# Side-chain replacements in a minibinder against a bacterial regulatory protein

The site on this bacterial regulatory protein posed a problem of mixed chemistry. Its strands offered nonpolar side chains and backbone hydrogen-bonding groups, while the neighboring helices and loops placed charged residues among hydrophobic ones. A 74-residue minibinder had to cover the nonpolar surface without stranding polar groups away from water. All structures and effects described here were computed, and none was measured.

Target sequence: MKLLHVGFSNSVAIDKIVAIITPETAVAKRLRDQGRENNNLIDCTMGRKLRSMVLTDSEFIFLSAMRPEALTQRLERPAASGEEEAVED

Starting binder: SDEEEEIDPNSPKFKNIMKKFEETLGKGTKRFDLKALDGLSDEDKIKIIKALKKIYKDEKLRKFLRILLKVLKQ

Structure prediction before any mutation:
Amino acid sequence: MKLLHVGFSNSVAIDKIVAIITPETAVAKRLRDQGRENNNLIDCTMGRKLRSMVLTDSEFIFLSAMRPEALTQRLERPAASGEEEAVED
Amino acid sequence: SDEEEEIDPNSPKFKNIMKKFEETLGKGTKRFDLKALDGLSDEDKIKIIKALKKIYKDEKLRKFLRILLKVLKQ
């Protein structure tokens, strides 16, 4: 699997992804402000609440309504075999 | 005594940020905890990010750190 779905019909090549971050931090806000000025924001939220920002190595930032946990879960191949007993809190 | 310079590599703040980045690298999740940077001055954020770039050689992490430096140095 080489693509990460970021909502609706939008997908991003995993090889292009450098980071997934939440939008509520000061640095995330600065990244959005800069991307807005440079027209590098791709809004994939379809008007729903912004929950994640996917940073790429091509300077584009994808805005997603999917939670960061959901996006990273798709990156963590569920083949963490044998450790299903690991408890999350 | 100037306050904007000193990130002590033995400080709990620096070690906690480093630990969170190491957890991301070990899990392959690409999710980074930037909340640990909130409350730091821009100068301290820059110092931490430069220190991380010096220690880690992973290409994706270095690209991420460059993106952060670019936005902080405007």

Each mutant was built from the working design, the best obtained up to that point, and compared with it. Target residues are labelled as such, and all others belong to the binder.

## 1. Positions 30, 31 and 71

When Lys30 to Asn, Arg31 to Met and Val71 to Gln were applied, predicted binding went down. Asn30 kept the loop's backbone hydrogen bond with target Ile20 but lost target Ile17, and Met31 could not retain the salt bridge to target Glu69. In helix 3, Val71 had rested against target Arg30, Leu31 and Gln34, whereas polar Gln reached only the leucine. Reduced packing was a plausible cause, and the starting design was kept.

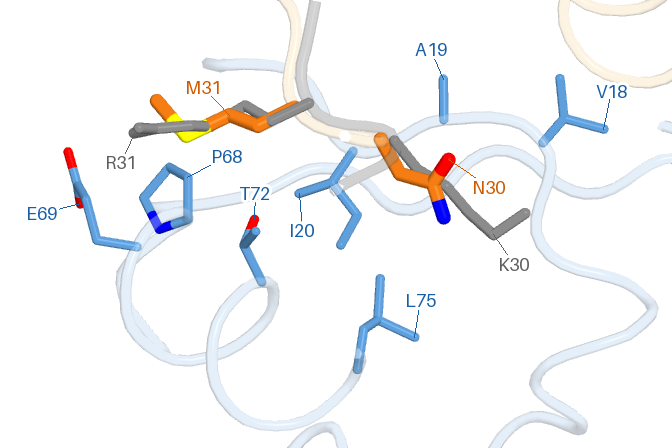
Lys30 to Asn and Arg31 to Met near target Ile20, Glu69 and Leu75, with old side chains gray, new ones orange and target residues blue. Only one of the repeated predictions is pictured each time, with dashes for its possible hydrogen bonds; the description keeps to bonds found in a majority of the models.

## 2. Positions 64 and 70

Put simply, Phe64 to Met with Lys70 to Met made the binder stick far less tightly in the model. No reliable bound arrangement emerged. Phe64 had covered target Val18, Ala19, Ile21 and Leu55, and Lys70 had paired with target Glu59. Removing both a broad ring and a charge probably left helix 3 poorly anchored, and the mutant was discarded.

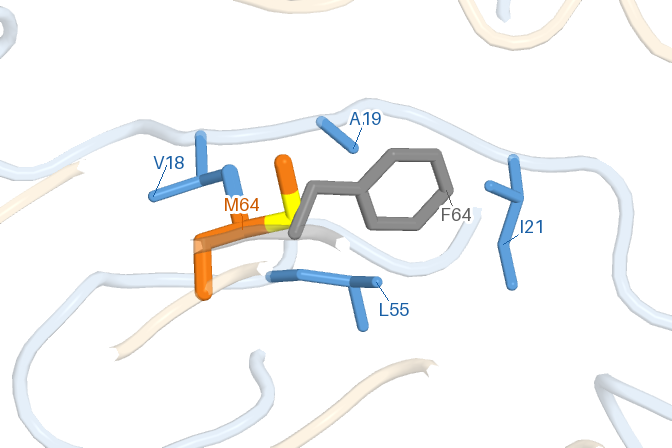
Phe64 to Met beside target Val18, Ala19, Ile21 and Leu55.

## 3. Positions 32 and 38

Introducing Phe32 to Glu and Asp38 to Tyr was predicted to lower binding sharply. The complex could not be placed with confidence. In the working design's loop, Phe32 lay on target Ala19, while Asp38 touched target Thr25 and accepted a backbone hydrogen bond from target Ala26. A carboxylate on nonpolar surface and a bulky ring replacing a compact acceptor could each have been costly. Neither was retained.

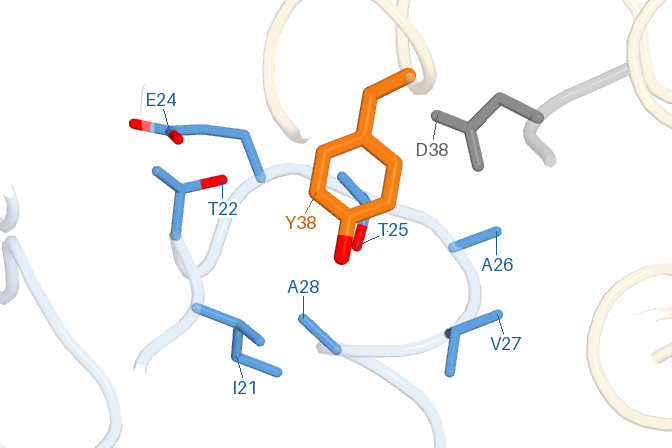
Asp38 to Tyr, laid onto the earlier design's pose, near target Thr25, Ala26 and Val27.

## 4. Positions 29, 30 and 31

Versus the working design, the mutant with Thr29 to Ser, Lys30 to Gly and Arg31 to Gln was predicted to bind about equally well. Ser29 kept target Thr72 but lost target Glu76, and Gly30 preserved only the backbone bond to target Ile20. Gln31 gave up the salt bridge and hydrogen-bonded to target Thr72. Neither long basic side chain therefore seemed essential, but the working design stayed unchanged.

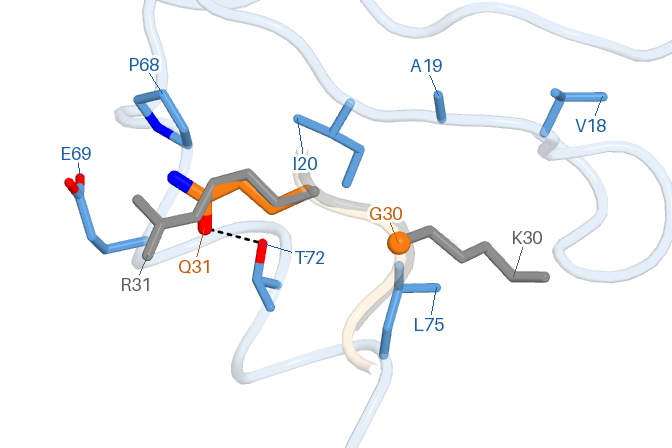
Lys30 to Gly and Arg31 to Gln near target Ile20, Pro68 and Thr72.

## 5. Positions 31, 32 and 63

With Arg31 to Lys, Phe32 to Leu and Lys63 to Leu applied, computed binding fell. Lys31 preserved the charge but lost target Pro68 and Glu69, and Leu32 only grazed the target strand around Ala19. Leu63 kept target Asp57 but left target Val18. Chemically similar side chains apparently did not reproduce the original fit, and all were rejected.

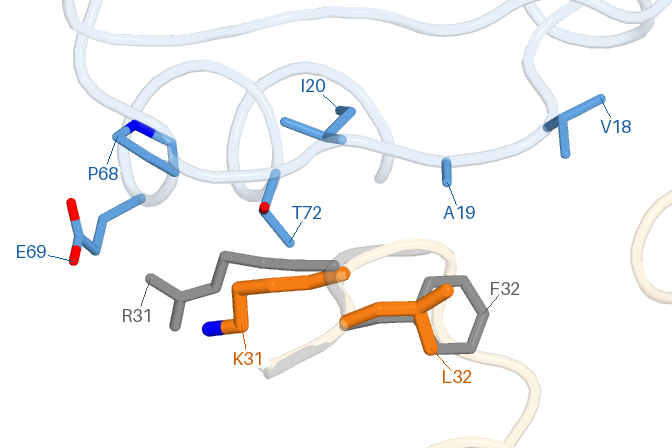
Arg31 to Lys and Phe32 to Leu near target Ala19, Ile20 and Thr72.

## 6. Positions 42 and 64

Asp42 to Glu with Phe64 to Met made the binder hold the target less tightly in the prediction. Glu42, in helix 2, maintained the salt bridge to target Arg30. Met64 still touched target Val18 and Ala19 but no longer reached target Ile21 or Leu55. This pointed to reduced hydrophobic coverage as the likelier cause, although it was not isolated. The starting design remained in place.

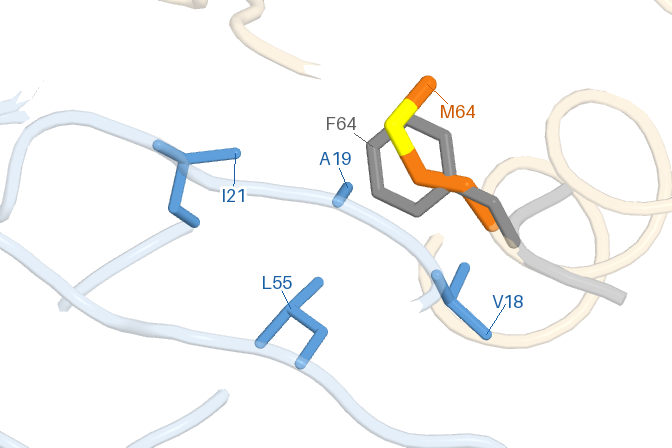
Phe64 to Met against target Val18, Ala19, Ile21 and Leu55.

## 7. Positions 30 and 63

Introducing Lys30 to Leu and Lys63 to Thr raised predicted binding. Leu30 kept the packing on target Ile17 and Leu75 and the backbone bond to target Ile20, giving up a hydrogen bond to target Ile17. Thr63 still met target Val18 and Asp57. Both may have suited their nonpolar neighbors by covering them without a charge.

Nearby, Lys60 left target Asp15 and Asp57 as bonding partners for the backbone of target Ile14 and Ile17, and Leu72 gained contact with target Arg30. This mutant became the working design.

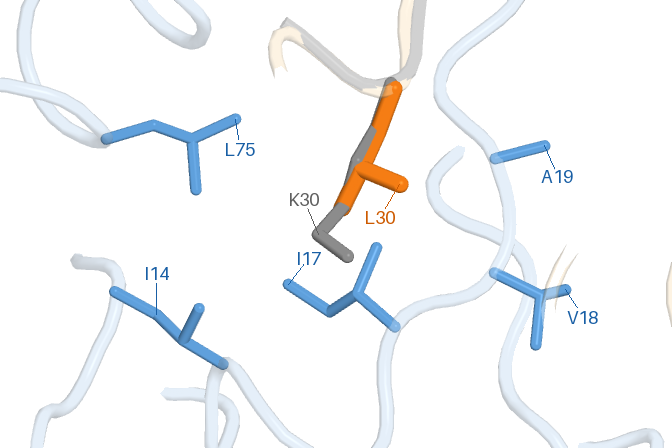
Lys30 to Leu near target Ile17, Ala19 and Leu75.

## 8. Positions 60 and 71

Compared with the new working design, Lys60 to Tyr with Val71 to Ser was predicted to bind far worse. Tyr60 exchanged the hydrogen bonds to target Ile14 and Ile17 for one to the backbone of target Asp15. Ser71 bonded to target Gln34 but lost packing against it and target Arg30. The new polar contacts seemed a poor substitute for the ammonium group and branched hydrocarbon, and the mutant was dropped.

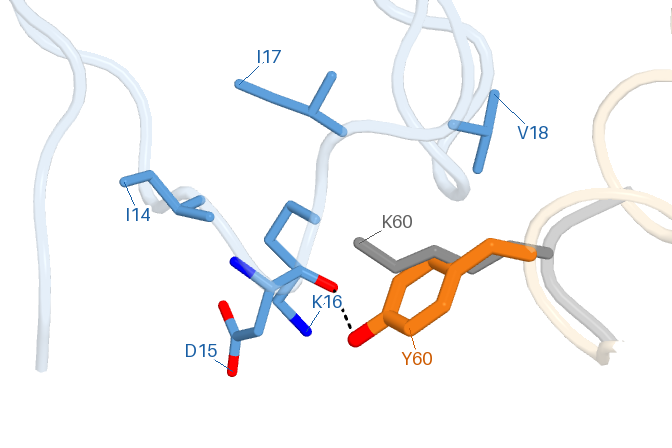
Lys60 to Tyr beside target Ile14, Asp15 and Ile17.

## 9. Positions 21 and 29

When Phe21 to Thr and Thr29 to Ser were made, modelled binding declined. Ser29 barely reached target Thr72, and Phe32 lost its packing on target Ala19. Position 21, in helix 1, had no persistent target contact in either form. Since Ser29 had been tolerated in mutant 4, Phe21 may have supported the binder's own fold. Both original residues were kept.

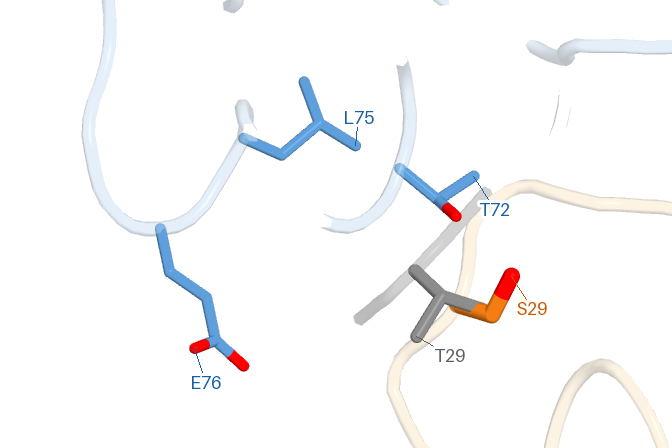
Thr29 to Ser near target Thr72, Leu75 and Glu76.

## 10. Positions 30 and 60

In short, Leu30 to Val with Lys60 to Arg loosened the predicted hold on the target. The shorter Val30 lay on target Ala19 and Ile20 instead of target Ile17 and Leu75. Arg60 kept the backbone bond to target Ile17 but lost that to target Ile14. Reach and shape apparently mattered beyond hydrophobicity or charge, and neither replacement was adopted.

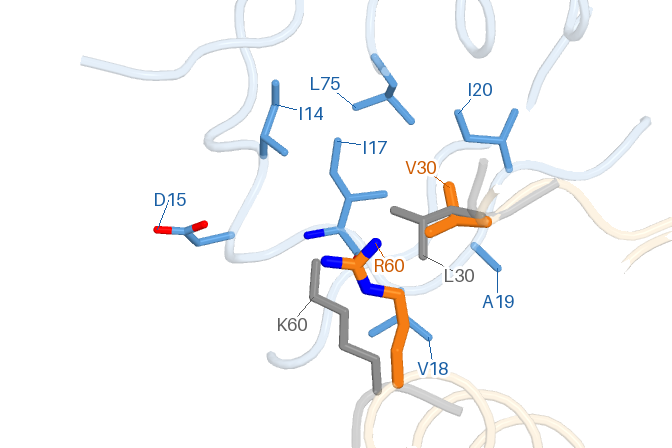
Leu30 to Val and Lys60 to Arg near target Ile14, Ile17, Ile20 and Leu75.

## 11. Positions 29, 32 and 72

Introducing Thr29 to Met, Phe32 to Met and Leu72 to Tyr greatly lowered computed binding. Met29 lost target Thr72, while Met32 kept its backbone bond to target Ile20 but no longer covered target Ala19. Tyr72 added contact with target Val27, which seemingly could not offset the looser loop. The working design was retained.

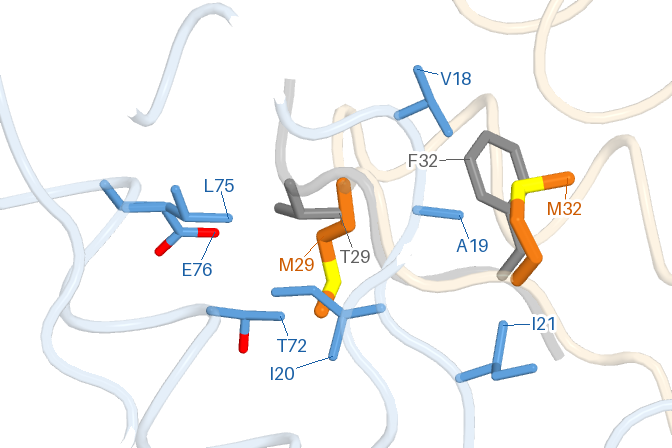
Phe32 to Met and Thr29 to Met near target Ala19, Ile20 and Thr72.

## 12. Positions 31 and 63

Against the working design, Arg31 to Gln with Thr63 to Lys was expected to bind about as well. Gln31 stayed on target Pro68 and traded the salt bridge with target Glu69 for a hydrogen bond to target Thr72. Lys63 kept the packing of Thr and added a salt bridge to target Asp57. Either these charge pairs contributed little or their effects cancelled. Nothing was carried forward.

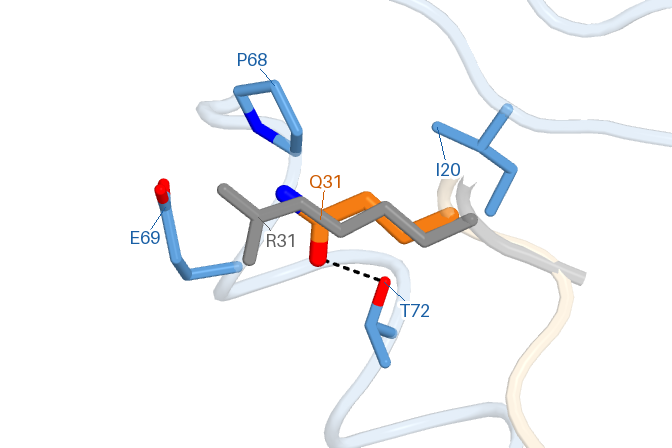
Arg31 to Gln near target Pro68, Glu69 and Thr72.

## 13. Positions 32 and 60

Once Phe32 to Leu and Lys60 to Glu were applied, predicted binding dropped steeply. Leu32 lost target Ala19 and the backbone bond to target Ile20, which it now merely brushed. Glu60 touched target Val18, but a carboxylate cannot donate hydrogen bonds to backbone carbonyls as Lys had, and it may have been repelled by target Asp15 and Asp57. The mutant was rejected.

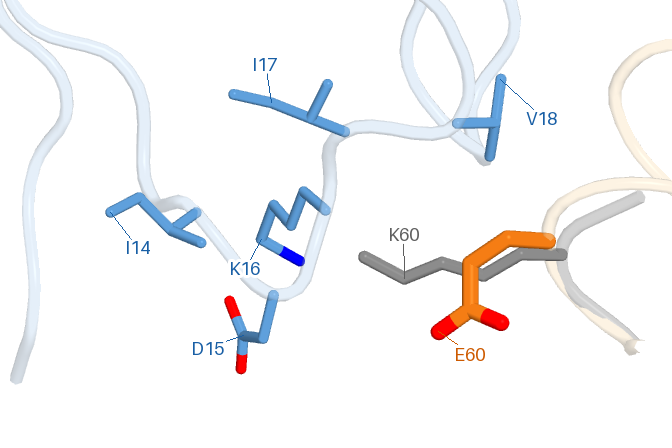
Lys60 to Glu beside target Ile14, Asp15, Ile17 and Val18.

## 14. Positions 30 and 38

Put simply, Leu30 to Met with Asp38 to Met left the binder much less able to stick in the model. No dependable complex was obtained. Position 30 had tolerated even Gly, so suspicion fell on Asp38, whose hydrogen bond to target Ala26 a Met side chain would poorly replace. That inference agreed with mutant 3, though neither isolated it. Both replacements were discarded.

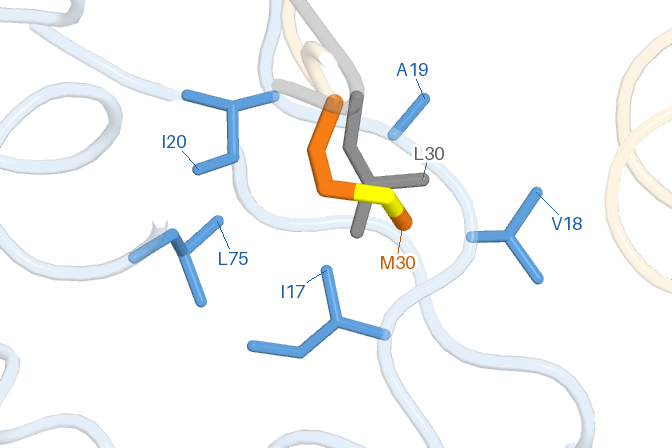
Leu30 to Met near target Ile17, Ile20 and Leu75.

## 15. Positions 34 and 35

Introducing Leu34 to Phe and Lys35 to Tyr reduced predicted binding. Leu34 had fitted against target Ile21 and Val27, whereas Phe made only glancing contact with target Thr25 and Val27. Tyr35 engaged target Thr22 and Thr25 more than Lys had, including a hydrogen bond to the former. The lost aliphatic fit probably outweighed this gain, and the working design stood.

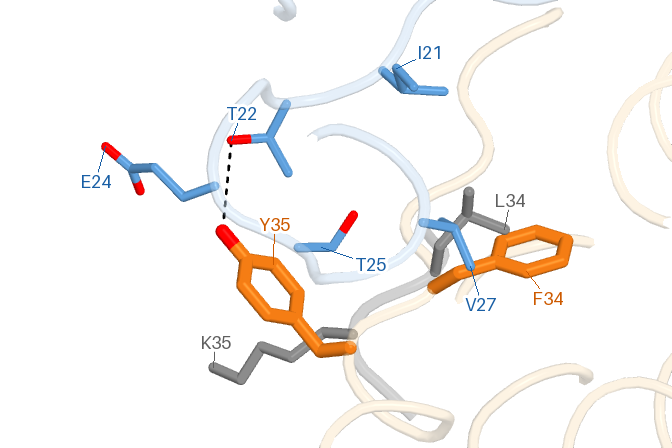
Lys35 to Tyr and Leu34 to Phe near target Ile21, Thr22, Thr25 and Val27.

## 16. Positions 30, 64 and 70

Relative to the working design, Leu30 to Val, Phe64 to Tyr and Lys70 to Thr together gave far weaker modelled binding. The binder shifted on the target. Tyr64 still covered the hydrophobic patch, but Val30 hardly met the strand and Thr70 lost the salt bridge to target Glu59. Arg31 left target Pro68, and Phe32 lost its packing and backbone bond. The movement obscured individual effects, and the mutant was set aside.

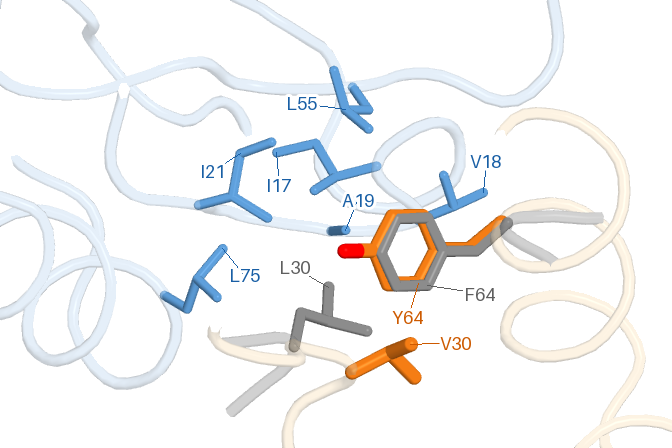
Phe64 to Tyr and Leu30 to Val near target Val18, Ala19, Ile21 and Leu55.

## 17. Positions 31 and 51

When Arg31 to His and Ala51 to Gly were applied, predicted binding went up. His31 remained against target Pro68 and Thr72 without the salt bridge to target Glu69, while position 51, in helix 2, had no lasting target contact before or after. A compact ring may have suited the proline surface, but the contacts did not clearly explain the gain. This mutant became the working design.

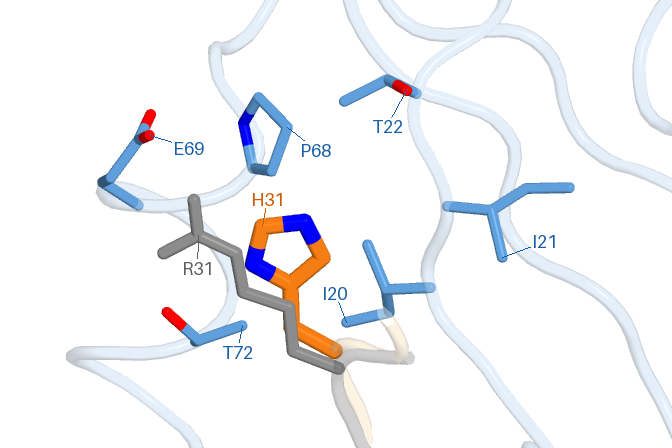
Arg31 to His near target Pro68, Glu69 and Thr72.

## 18. Positions 2, 11 and 35

Asp2 to Leu, Ser11 to Asp and Lys35 to Ser made the binder stick more tightly in the prediction. Positions 2 and 11 formed no steady target contacts, and Ser35 only skimmed target Thr25, as Lys had. The contacts offered no explanation. All three replacements were carried forward.

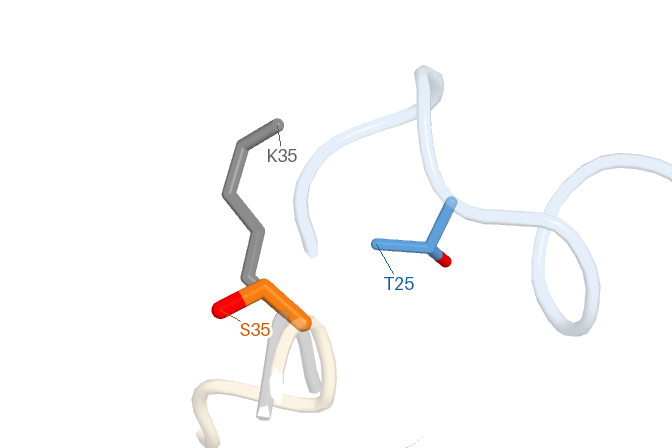
Lys35 to Ser beside target Thr25.

## Final design and requirements of the site

Mutant 18 was the best overall, with a confidently modelled interface and far better predicted binding than the start. It combined Asp2 to Leu, Ser11 to Asp, Lys30 to Leu, Arg31 to His, Lys35 to Ser, Ala51 to Gly and Lys63 to Thr.

Final binder: SLEEEEIDPNDPKFKNIMKKFEETLGKGTLHFDLSALDGLSDEDKIKIIKGLKKIYKDEKLRTFLRILLKVLKQ

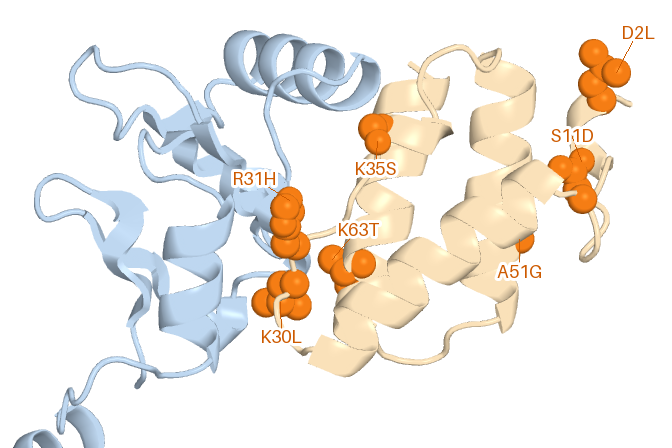
The final complex, with the target pale blue, the binder pale orange and side chains that differ from the start shown as orange spheres.

Because replacements were always combined, preferences at single positions remained inferences. In the loop, the predictions favored backbone pairing with target Ile20, supported by Leu30 on target Ile17 and Leu75, aromatic Phe32 on target Ala19, and aliphatic Leu34 on target Ile21 and Val27. In helix 3, they favored the broad ring of Phe64 over the strand patch and small, nonpolar Val71 against target Leu31.

The favored polar anchors were Asp38 at the backbone of target Ala26, Lys60 at that of target Ile14 and Ile17, and Lys70 opposite target Glu59. An acid at position 42 paired with target Arg30. Positions 31 and 63 needed no charge, and the best design used His and Thr there.

The predictions argued against removing the rings at positions 32 and 64, enlarging Leu34, shortening Leu30 to Val, making position 71 polar, or replacing Asp38, Lys60 or Lys70. Added hydrogen bonds did not rescue mutants that lost their hydrophobic fit.